# Antibody Fv design against a Rhodopseudomonas toxin

Target, a toxin from Rhodopseudomonas: MAHNRRISPKARVDLDAIWSFIAADSEKAADAMIEQITAAFAMLTDNPNAGRLRPEISAAVRSFPVKRYLIFYVAEASGIKIIRVLHGRQDRSRQDLAP

Starting design, numbered sequentially along each chain: VH: EVQLVESGGGLVKPGGSLRLSCAASGFTFSKYAMHWVRQTPEKRLEWVATISHDGSSTYFPDSVKGRFTISRDNAKNSLYLQMNSLRAEDTAVYYCARNPYGSGPFSASILDVWGQGTTVTVSS VL: DIVMTQTPLSLSVTPGQPASISCKSSQRVLDSLGSELLNWYLQKPGQSPQLLIYYVSVRFSGVPDRFSGSGSGTDFTLKISRVEAEDVGVYYCMQALQYPLTFGGGTKVEIK

Predicted starting complex, target first:
Amino acid sequence: MAHNRRISPKARVDLDAIWSFIAADSEKAADAMIEQITAAFAMLTDNPNAGRLRPEISAAVRSFPVKRYLIFYVAEASGIKIIRVLHGRQDRSRQDLAP
Amino acid sequence: EVQLVESGGGLVKPGGSLRLSCAASGFTFSKYAMHWVRQTPEKRLEWVATISHDGSSTYFPDSVKGRFTISRDNAKNSLYLQMNSLRAEDTAVYYCARNPYGSGPFSASILDVWGQGTTVTVSS
Amino acid sequence: DIVMTQTPLSLSVTPGQPASISCKSSQRVLDSLGSELLNWYLQKPGQSPQLLIYYVSVRFSGVPDRFSGSGSGTDFTLKISRVEAEDVGVYYCMQALQYPLTFGGGTKVEIK
Repeated sequence: MAHNRRISPKARVDLDAIWSFIAADSEKAADAMIEQITAAFAMLTDNPNAGRLRPEISAAVRSFPVKRYLIFYVAEASGIKIIRVLHGRQDRSRQDLAP
Repeated sequence: EVQLVESGGGLVKPGGSLRLSCAASGFTFSKYAMHWVRQTPEKRLEWVATISHDGSSTYFPDSVKGRFTISRDNAKNSLYLQMNSLRAEDTAVYYCARNPYGSGPFSASILDVWGQGTTVTVSS
Repeated sequence: DIVMTQTPLSLSVTPGQPASISCKSSQRVLDSLGSELLNWYLQKPGQSPQLLIYYVSVRFSGVPDRFSGSGSGTDFTLKISRVEAEDVGVYYCMQALQYPLTFGGGTKVEIK
């Protein structure tokens, strides 16, 4: 069965914002950060239970850290769905983290 | 206010040349990749050129490759399109447009701000 | 090249009624991050195009919520839940997966 990775449109916007924020100082560093985050997507696709359950957000949501960012995702039967990618100090009570 | 203003359009004979300019204001021009998109008399939109934020990468469709050159002067907040060997099918309204996310390997081409356009007519 | 096919070519709508525009791509527009790179633009009469929706379903800043985008694979849809007079114009889809960047042929929306 093929493993699928899906990224929500909102998570894709999160990645664009992360790139732009870092690229203000260094585009090379911005590219490197996105590469680290997407490498984690690949690892989580193969290991969907690697992230920490976040029941205070939703029963299915897990998080996984990459540097100062948190990947929020849900495991699916054939892969994962990336919900958000947020800076670790953002107020998560005001973010849309529903799968 | 973010603005893009094109200029340099006009009437030109086939085989001629024309240079279009796009003046940018209200944002840090050097952070953004830029595009040229044209609209034919039949109202079809055609992408014409893309340039990275620092000018290091340029892209063209086969229909204009080798005839058109895109450049930018970040000190003057200006984008240019040099059009050579013009053909009747190059007749269009030419728009410059901004890509909000720069030019990284993961950047998507999103055209969030468009100019008002400048008309190029190629006719005998 | 990725060919973008829009239907219908034109649409005449009674004010307050819904409208639906189809855009089909000749191949998937899915990037390596798992995003579908499909955008929608509106060109109002006498104006330049403006961004409405990107990444299939994300409304650009200032776009009313009566506009919604959906779809996956090769089939994408723009819906206007209640058409208003200011929504008149030509709607274009665009794929941003690969060069050359390509637009659909446009769908003209009019009020009847």

All structures and binding outcomes described here are computed, and none has been measured.

## CDR-L1 and its neighbours

The first variant has glycine in place of VH Ala108, phenylalanine in place of VL Leu33 and asparagine in place of VL Leu37. It is predicted to be very harmful. At the start, Leu33 rests against target Arg12 and Thr38, Ala108 grazes Arg12, and Leu37 makes no lasting contact. Phenylalanine may crowd the leucine's site, but the variant has no reliable bound structure to show this.

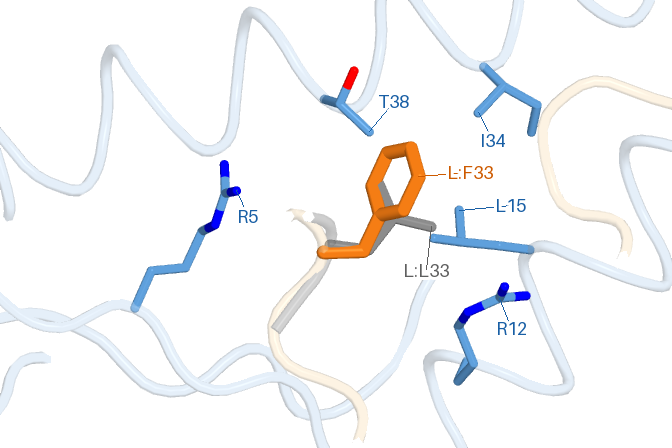
Phenylalanine (orange) in place of VL Leu33 (gray), overlaid on the earlier pose, with target residues including Arg12 and Thr38 in blue. Here and below, any dashes link polar atoms that lie close in one sampled model; the discussion ignores those that don't recur across predictions.

With methionine in place of VL Ser32, valine in place of VL Leu33 and alanine in place of VL Ser35, the design is far inferior by the score. Originally, Ser32 makes a backbone hydrogen bond with target Arg5, and Ser35 hydrogen-bonds to target Arg12. The variant cannot be placed with confidence. Valine may be too short, though no mutation is isolated.

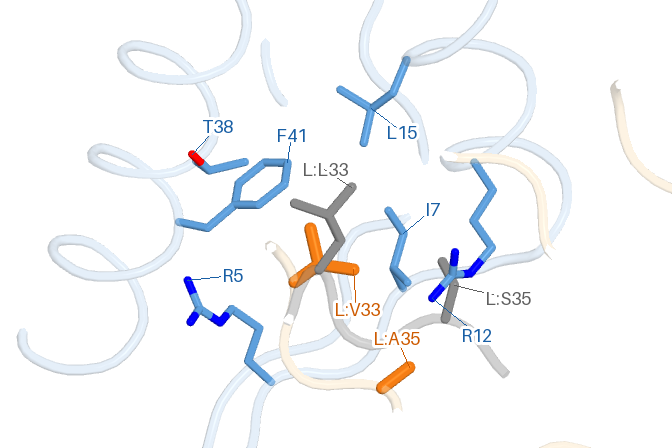
Valine in place of VL Leu33 and alanine in place of VL Ser35, near target Arg12, Leu15 and Thr38.

## CDR-H3 and the VL loops around target Arg12 and Asp16

Leucine in place of VH Tyr101, methionine in place of VH Gly102 and tryptophan in place of VL Val58 are together predicted to be harmful. Valine covers target Pro9 and Val13, whereas tryptophan meets target Arg6, Ile7, Ser8 and Lys81. VH position 101 moves from target Asp16 to Val13, and position 102 brushes Asp16 instead of Trp19. The binder shifts, perhaps to accommodate the tryptophan, and VH His53 loses its hydrogen bond to target Glu27.

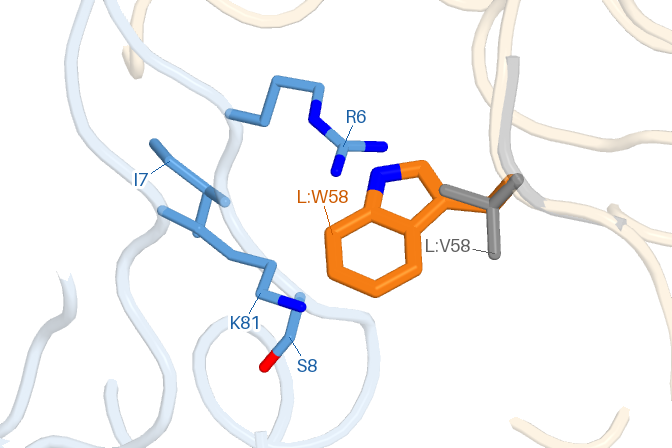
Tryptophan in place of VL Val58, beside target Arg6, Ile7, Ser8 and Lys81, with the old binder overlaid on the new pose.

The next variant carries serine in place of VH Tyr101, threonine in place of VL Asp31 and proline in place of VL Ser57, and is much inferior by the score. Its binding mode is unresolved. Beforehand, Tyr101 lies against target Asp16, Ser57 skims target Pro9, and VL Asp31 forms a salt bridge with target Arg12. Threonine lacks the charge for that bridge, a plausible cost.

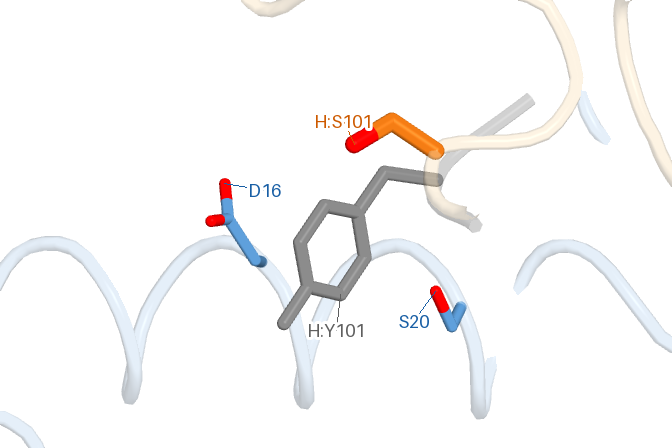
Serine in place of VH Tyr101, overlaid on the earlier pose near target Asp16 and Ser20.

Combining aspartate in place of VH Ser103, lysine in place of VL Asp31 and leucine in place of VL Ser35 is predicted to be strongly harmful. Ser103 is peripheral, but both original VL residues hold target Arg12. No dependable complex emerges. Lysine probably repels the arginine, and leucine cannot supply serine's hydrogen bond.

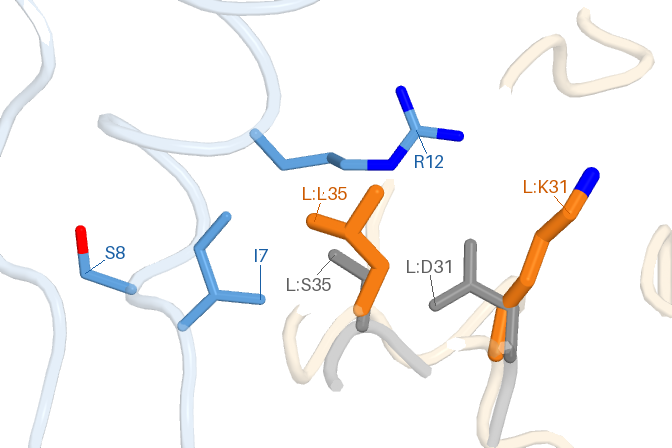
Leucine in place of VL Ser35 and lysine in place of VL Asp31, overlaid on the earlier pose near target Ile7, Ser8 and Arg12.

Tyrosine in place of VH Phe106, histidine in place of VL Leu33 and asparagine in place of VL Tyr55 leave the design far inferior by the score. In the running best, Phe106 sits against target Ile34 and Glu35, while Tyr55 covers target Val13 and hydrogen-bonds to Arg12 and Asp16. Making these packing residues more polar may weaken the interface, though the new contacts are uncertain.

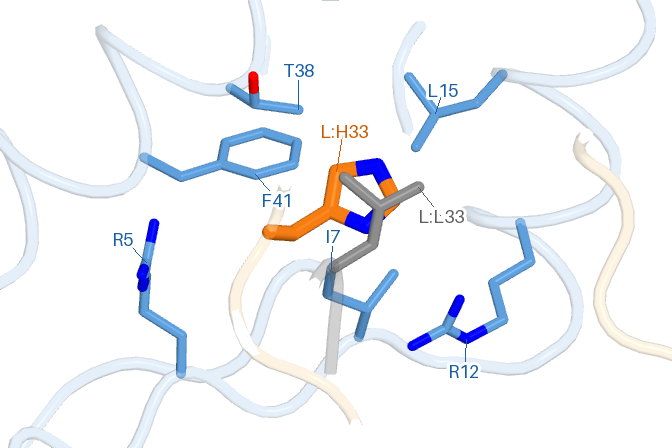
Histidine in place of VL Leu33, near target Arg12, Leu15 and Thr38.

## CDR-H3 near target Trp19, with CDR-L3 and CDR-L1

Alanine in place of VH Ser103 is predicted to be harmless but brings no gain, so the starting design remains the running best. Serine only brushes target Trp19 and Glu27, and alanine has no persistent contact, suggesting that the hydroxyl contributes little.

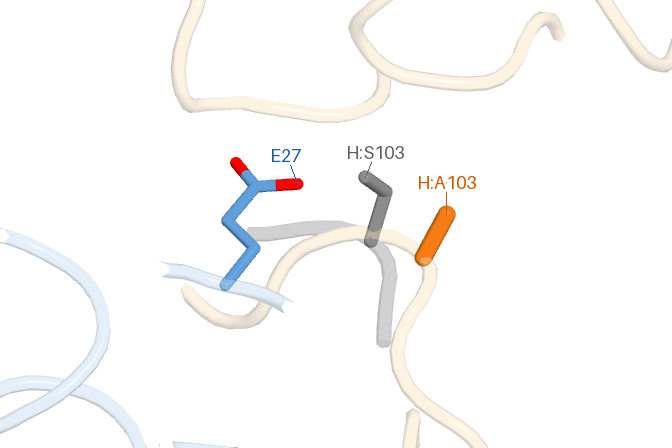
Alanine in place of VH Ser103, near target Glu27.

On its own, serine in place of VH Tyr101 is predicted to be helpful, and this variant becomes the running best. The ring's packing against target Asp16 gives way to a light touch on Trp19, while VL Tyr55 gains contact with target Pro9. Removing the ring may let neighbouring loops settle. The earlier loss involving this serine therefore probably depends on its accompanying VL mutations.

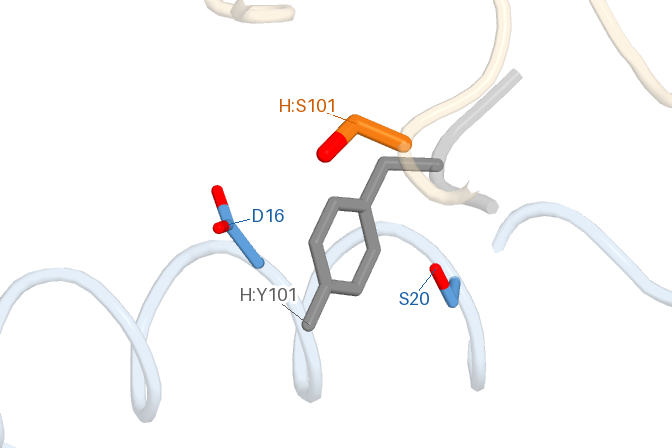
Serine in place of VH Tyr101, near target Asp16 and Ser20.

Adding arginine in place of VH Pro105, glutamate in place of VL Gln98 and threonine in place of VL Tyr99 leaves the design about level by the score, and none is kept. Proline rests on target Asp31, whereas arginine forms salt bridges with target Glu27 and Asp31 and lies against Trp19. Neither VL position steadily engages the target. VL Ser35 loses its hydrogen bond to target Arg12, which may offset the gains.

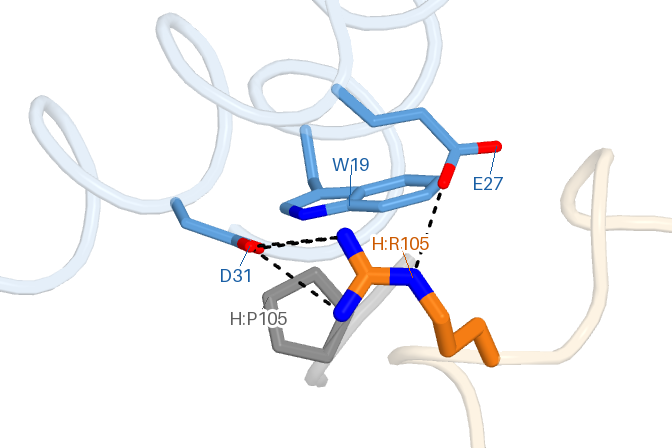
Arginine in place of VH Pro105, beside target Trp19, Glu27 and Asp31, with the old binder overlaid on the new pose.

Arginine in place of VH Pro105 returns with isoleucine in place of VL Leu33 and alanine in place of VL Ser35. This variant is superior by the score, and all three mutations join the running best. Here arginine lies along target Asp31 and forms a salt bridge with Glu35. Isoleucine keeps leucine's contacts and adds the hydrophobic target residues Ile7 and Leu15. Alanine stays against target Arg12 without the hydrogen bond. Both charge pairing and broader packing may help, but their shares cannot be separated.

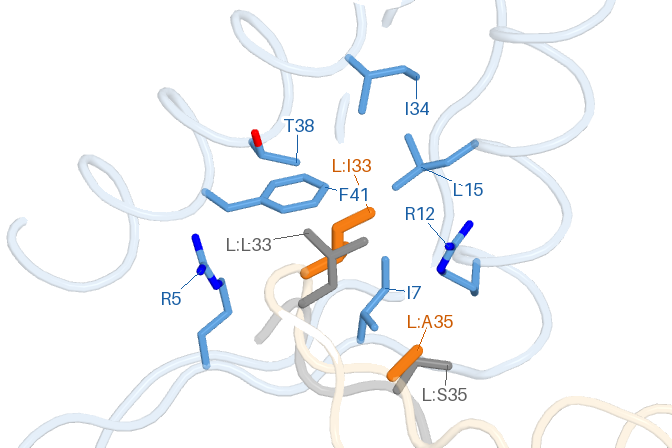
Isoleucine in place of VL Leu33 and alanine in place of VL Ser35, near target Ile7, Arg12, Leu15 and Thr38.

## The partners of target Arg12 and Glu35

Asparagine in place of VH Ser103, methionine in place of VH Ile110 and proline in place of VL Asp31 are predicted to be very harmful. The original VH residues barely reach the target, while VL Asp31 pairs with target Arg12. Proline removes that charge and may distort the loop, although no trustworthy pose is available to check.

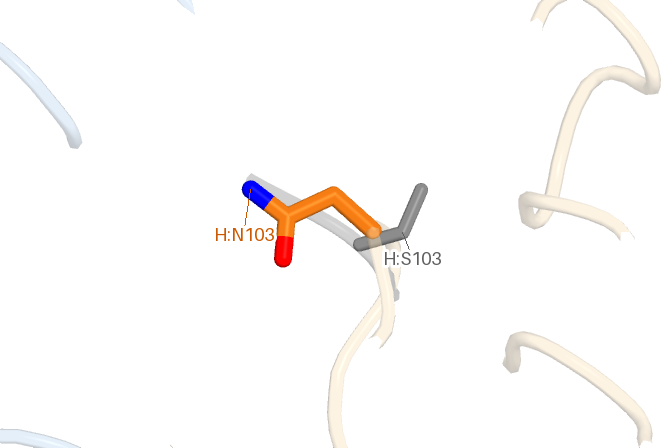
Asparagine in place of VH Ser103, overlaid on the earlier pose, with no target residue close enough to draw.

A variant with methionine in place of VH Arg105, phenylalanine in place of VL Tyr55 and asparagine in place of VL Ser57 is far inferior by the score. Its placement is uncertain. Methionine cannot form the salt bridge to target Glu35, and phenylalanine lacks the hydroxyl for bonding to target Arg12 and Asp16. These losses seem likelier causes than disturbing Ser57's faint contact with target Pro9.

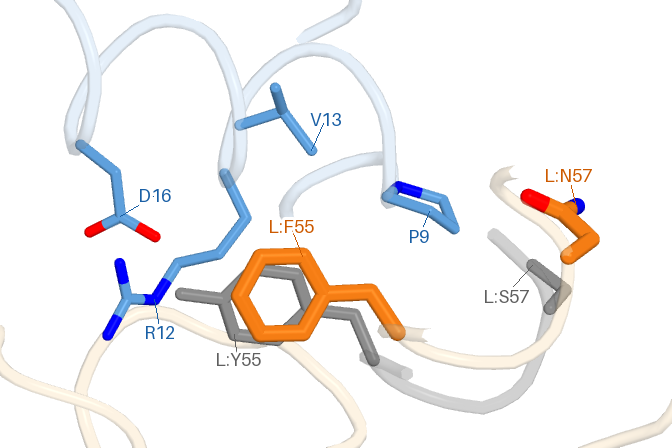
Phenylalanine in place of VL Tyr55 and asparagine in place of VL Ser57, near target Pro9, Arg12, Val13 and Asp16.

Methionine in place of VH Ser101, methionine in place of VH Gly104 and lysine in place of VH Arg105 are predicted to be harmless, leaving the running best unchanged. Ser101 by now leans on target Trp19, and Met101 keeps that contact while adding Asp16. Met104 finds no stable partner. Lysine preserves the bridge to target Glu35, suggesting that either positive side chain can serve.

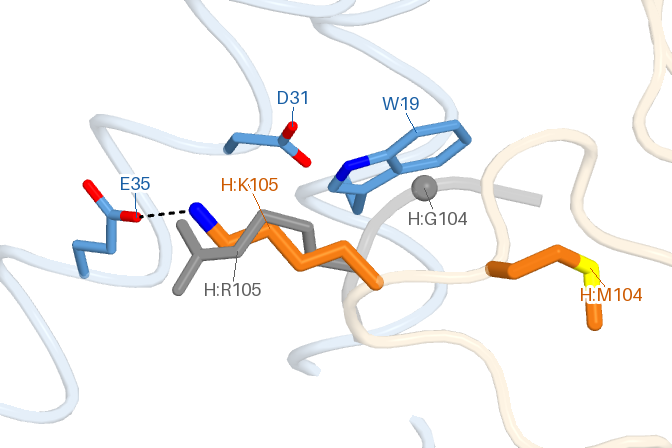
Lysine in place of VH Arg105 and methionine in place of VH Gly104, near target Trp19, Asp31 and Glu35.

With lysine in place of VH Pro100, phenylalanine in place of VL Ser32 and leucine in place of VL Ile33, the design is roughly equal by the score and is not carried forward. Lysine loses proline's slight contact with target Ser20. Phenylalanine trades the backbone bond to target Arg5 for packing against Thr38, while leucine gives up target Ile7 but keeps Arg12, Leu15 and Thr38. These exchanges may cancel.

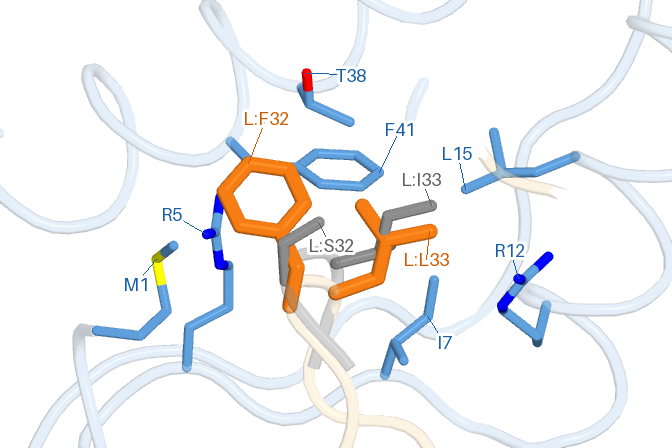
Leucine in place of VL Ile33 and phenylalanine in place of VL Ser32, near target Arg5, Ile7, Leu15 and Thr38.

## The periphery

Alanine in place of VH Ser109 is predicted to be harmless, and the running best stands. Neither residue holds a contact with the target, consistent with the lack of change.

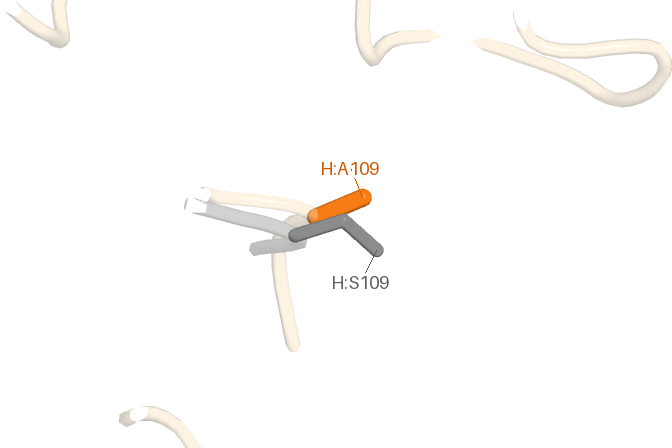
Alanine in place of VH Ser109, with no target residue close enough to draw.

Threonine in place of VH Ser57, serine in place of VL Leu97 and glutamate in place of VL Gln98 are predicted to be helpful together, and all enter the running best. None of these positions consistently touches the target before or after, and VL Tyr54 loses contact with target Val13. The contacts do not explain this gain.

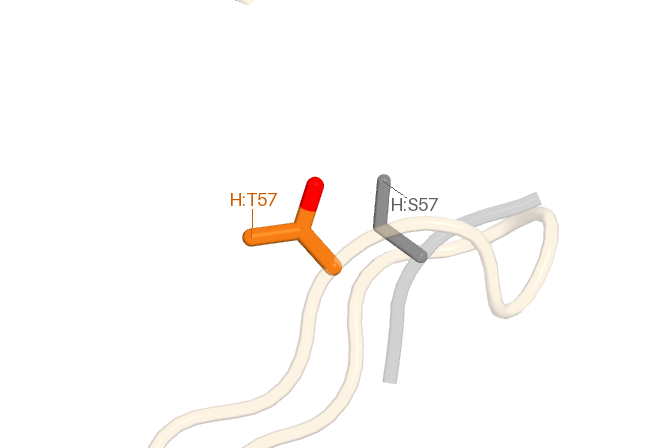
Threonine in place of VH Ser57, with no target residue near enough to show.

## The surface around target Arg12

Aspartate in place of VH Gly104, arginine in place of VL Ile33 and arginine in place of VL Tyr55 make a variant far inferior by the score. It has no credible bound arrangement. Gly104 lightly touches target Trp19 and Asp31, so aspartate could face a like charge. Ile33 and Tyr55 both press against target Arg12, where arginines would probably replace close packing with repulsion.

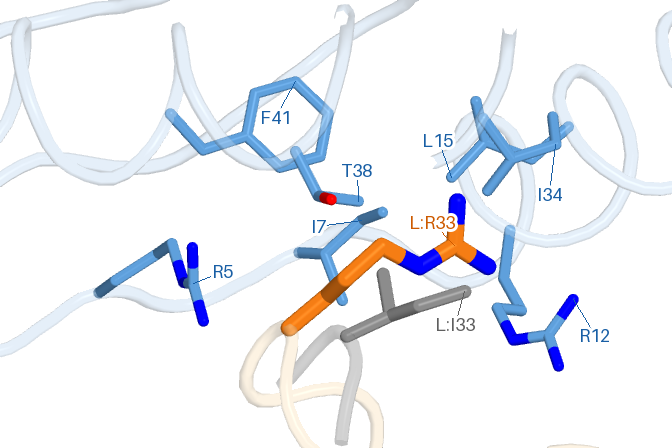
Arginine in place of VL Ile33, overlaid on the earlier pose near target Ile7, Arg12, Leu15 and Thr38.

## The whole interface

The best design overall is: VH: EVQLVESGGGLVKPGGSLRLSCAASGFTFSKYAMHWVRQTPEKRLEWVATISHDGSTTYFPDSVKGRFTISRDNAKNSLYLQMNSLRAEDTAVYYCARNPSGSGRFSASILDVWGQGTTVTVSS VL: DIVMTQTPLSLSVTPGQPASISCKSSQRVLDSIGAELLNWYLQKPGQSPQLLIYYVSVRFSGVPDRFSGSGSGTDFTLKISRVEAEDVGVYYCMQASEYPLTFGGGTKVEIK

It carries VH Thr57, Ser101 and Arg105 with VL Ile33, Ala35, Ser97 and Glu98. It is far superior to the start by the score, and its interface is predicted with confidence.

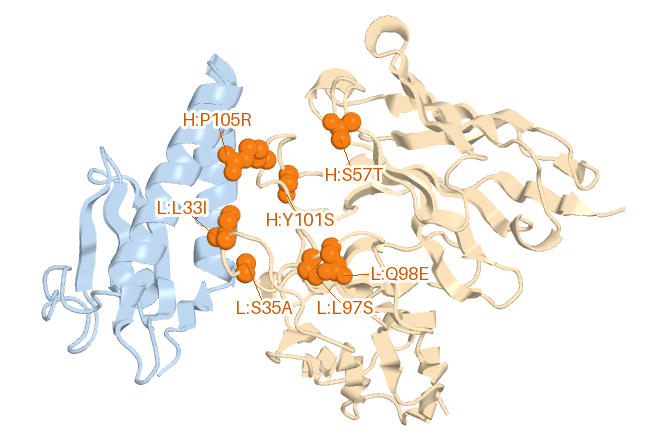
The final complex, with the target pale blue, the binder pale orange and side chains that differ from the start as orange spheres.

The predictions favor a binder that surrounds target Arg12. VL Asp31 supplies a negative charge, and VL Tyr55 supplies an aromatic ring and hydrogen bonds to target Arg12 and Asp16. VL position 33 suits isoleucine or leucine against target Leu15 and Thr38, position 35 a small residue, and position 58 a compact valine over target Pro9 and Val13. In VH, they favor Phe106 against target Ile34 and Glu35, arginine or lysine at 105 to pair with Glu35, and serine over tyrosine at 101, where methionine also appears tolerated.

They argue against replacing VL Asp31 or Tyr55, bringing positive charge near target Arg12, putting tryptophan at VL 58, or using aromatic, polar or shorter side chains at VL 33. Each of these warnings comes from variants with several mutations, so the cost of any single one remains an inference.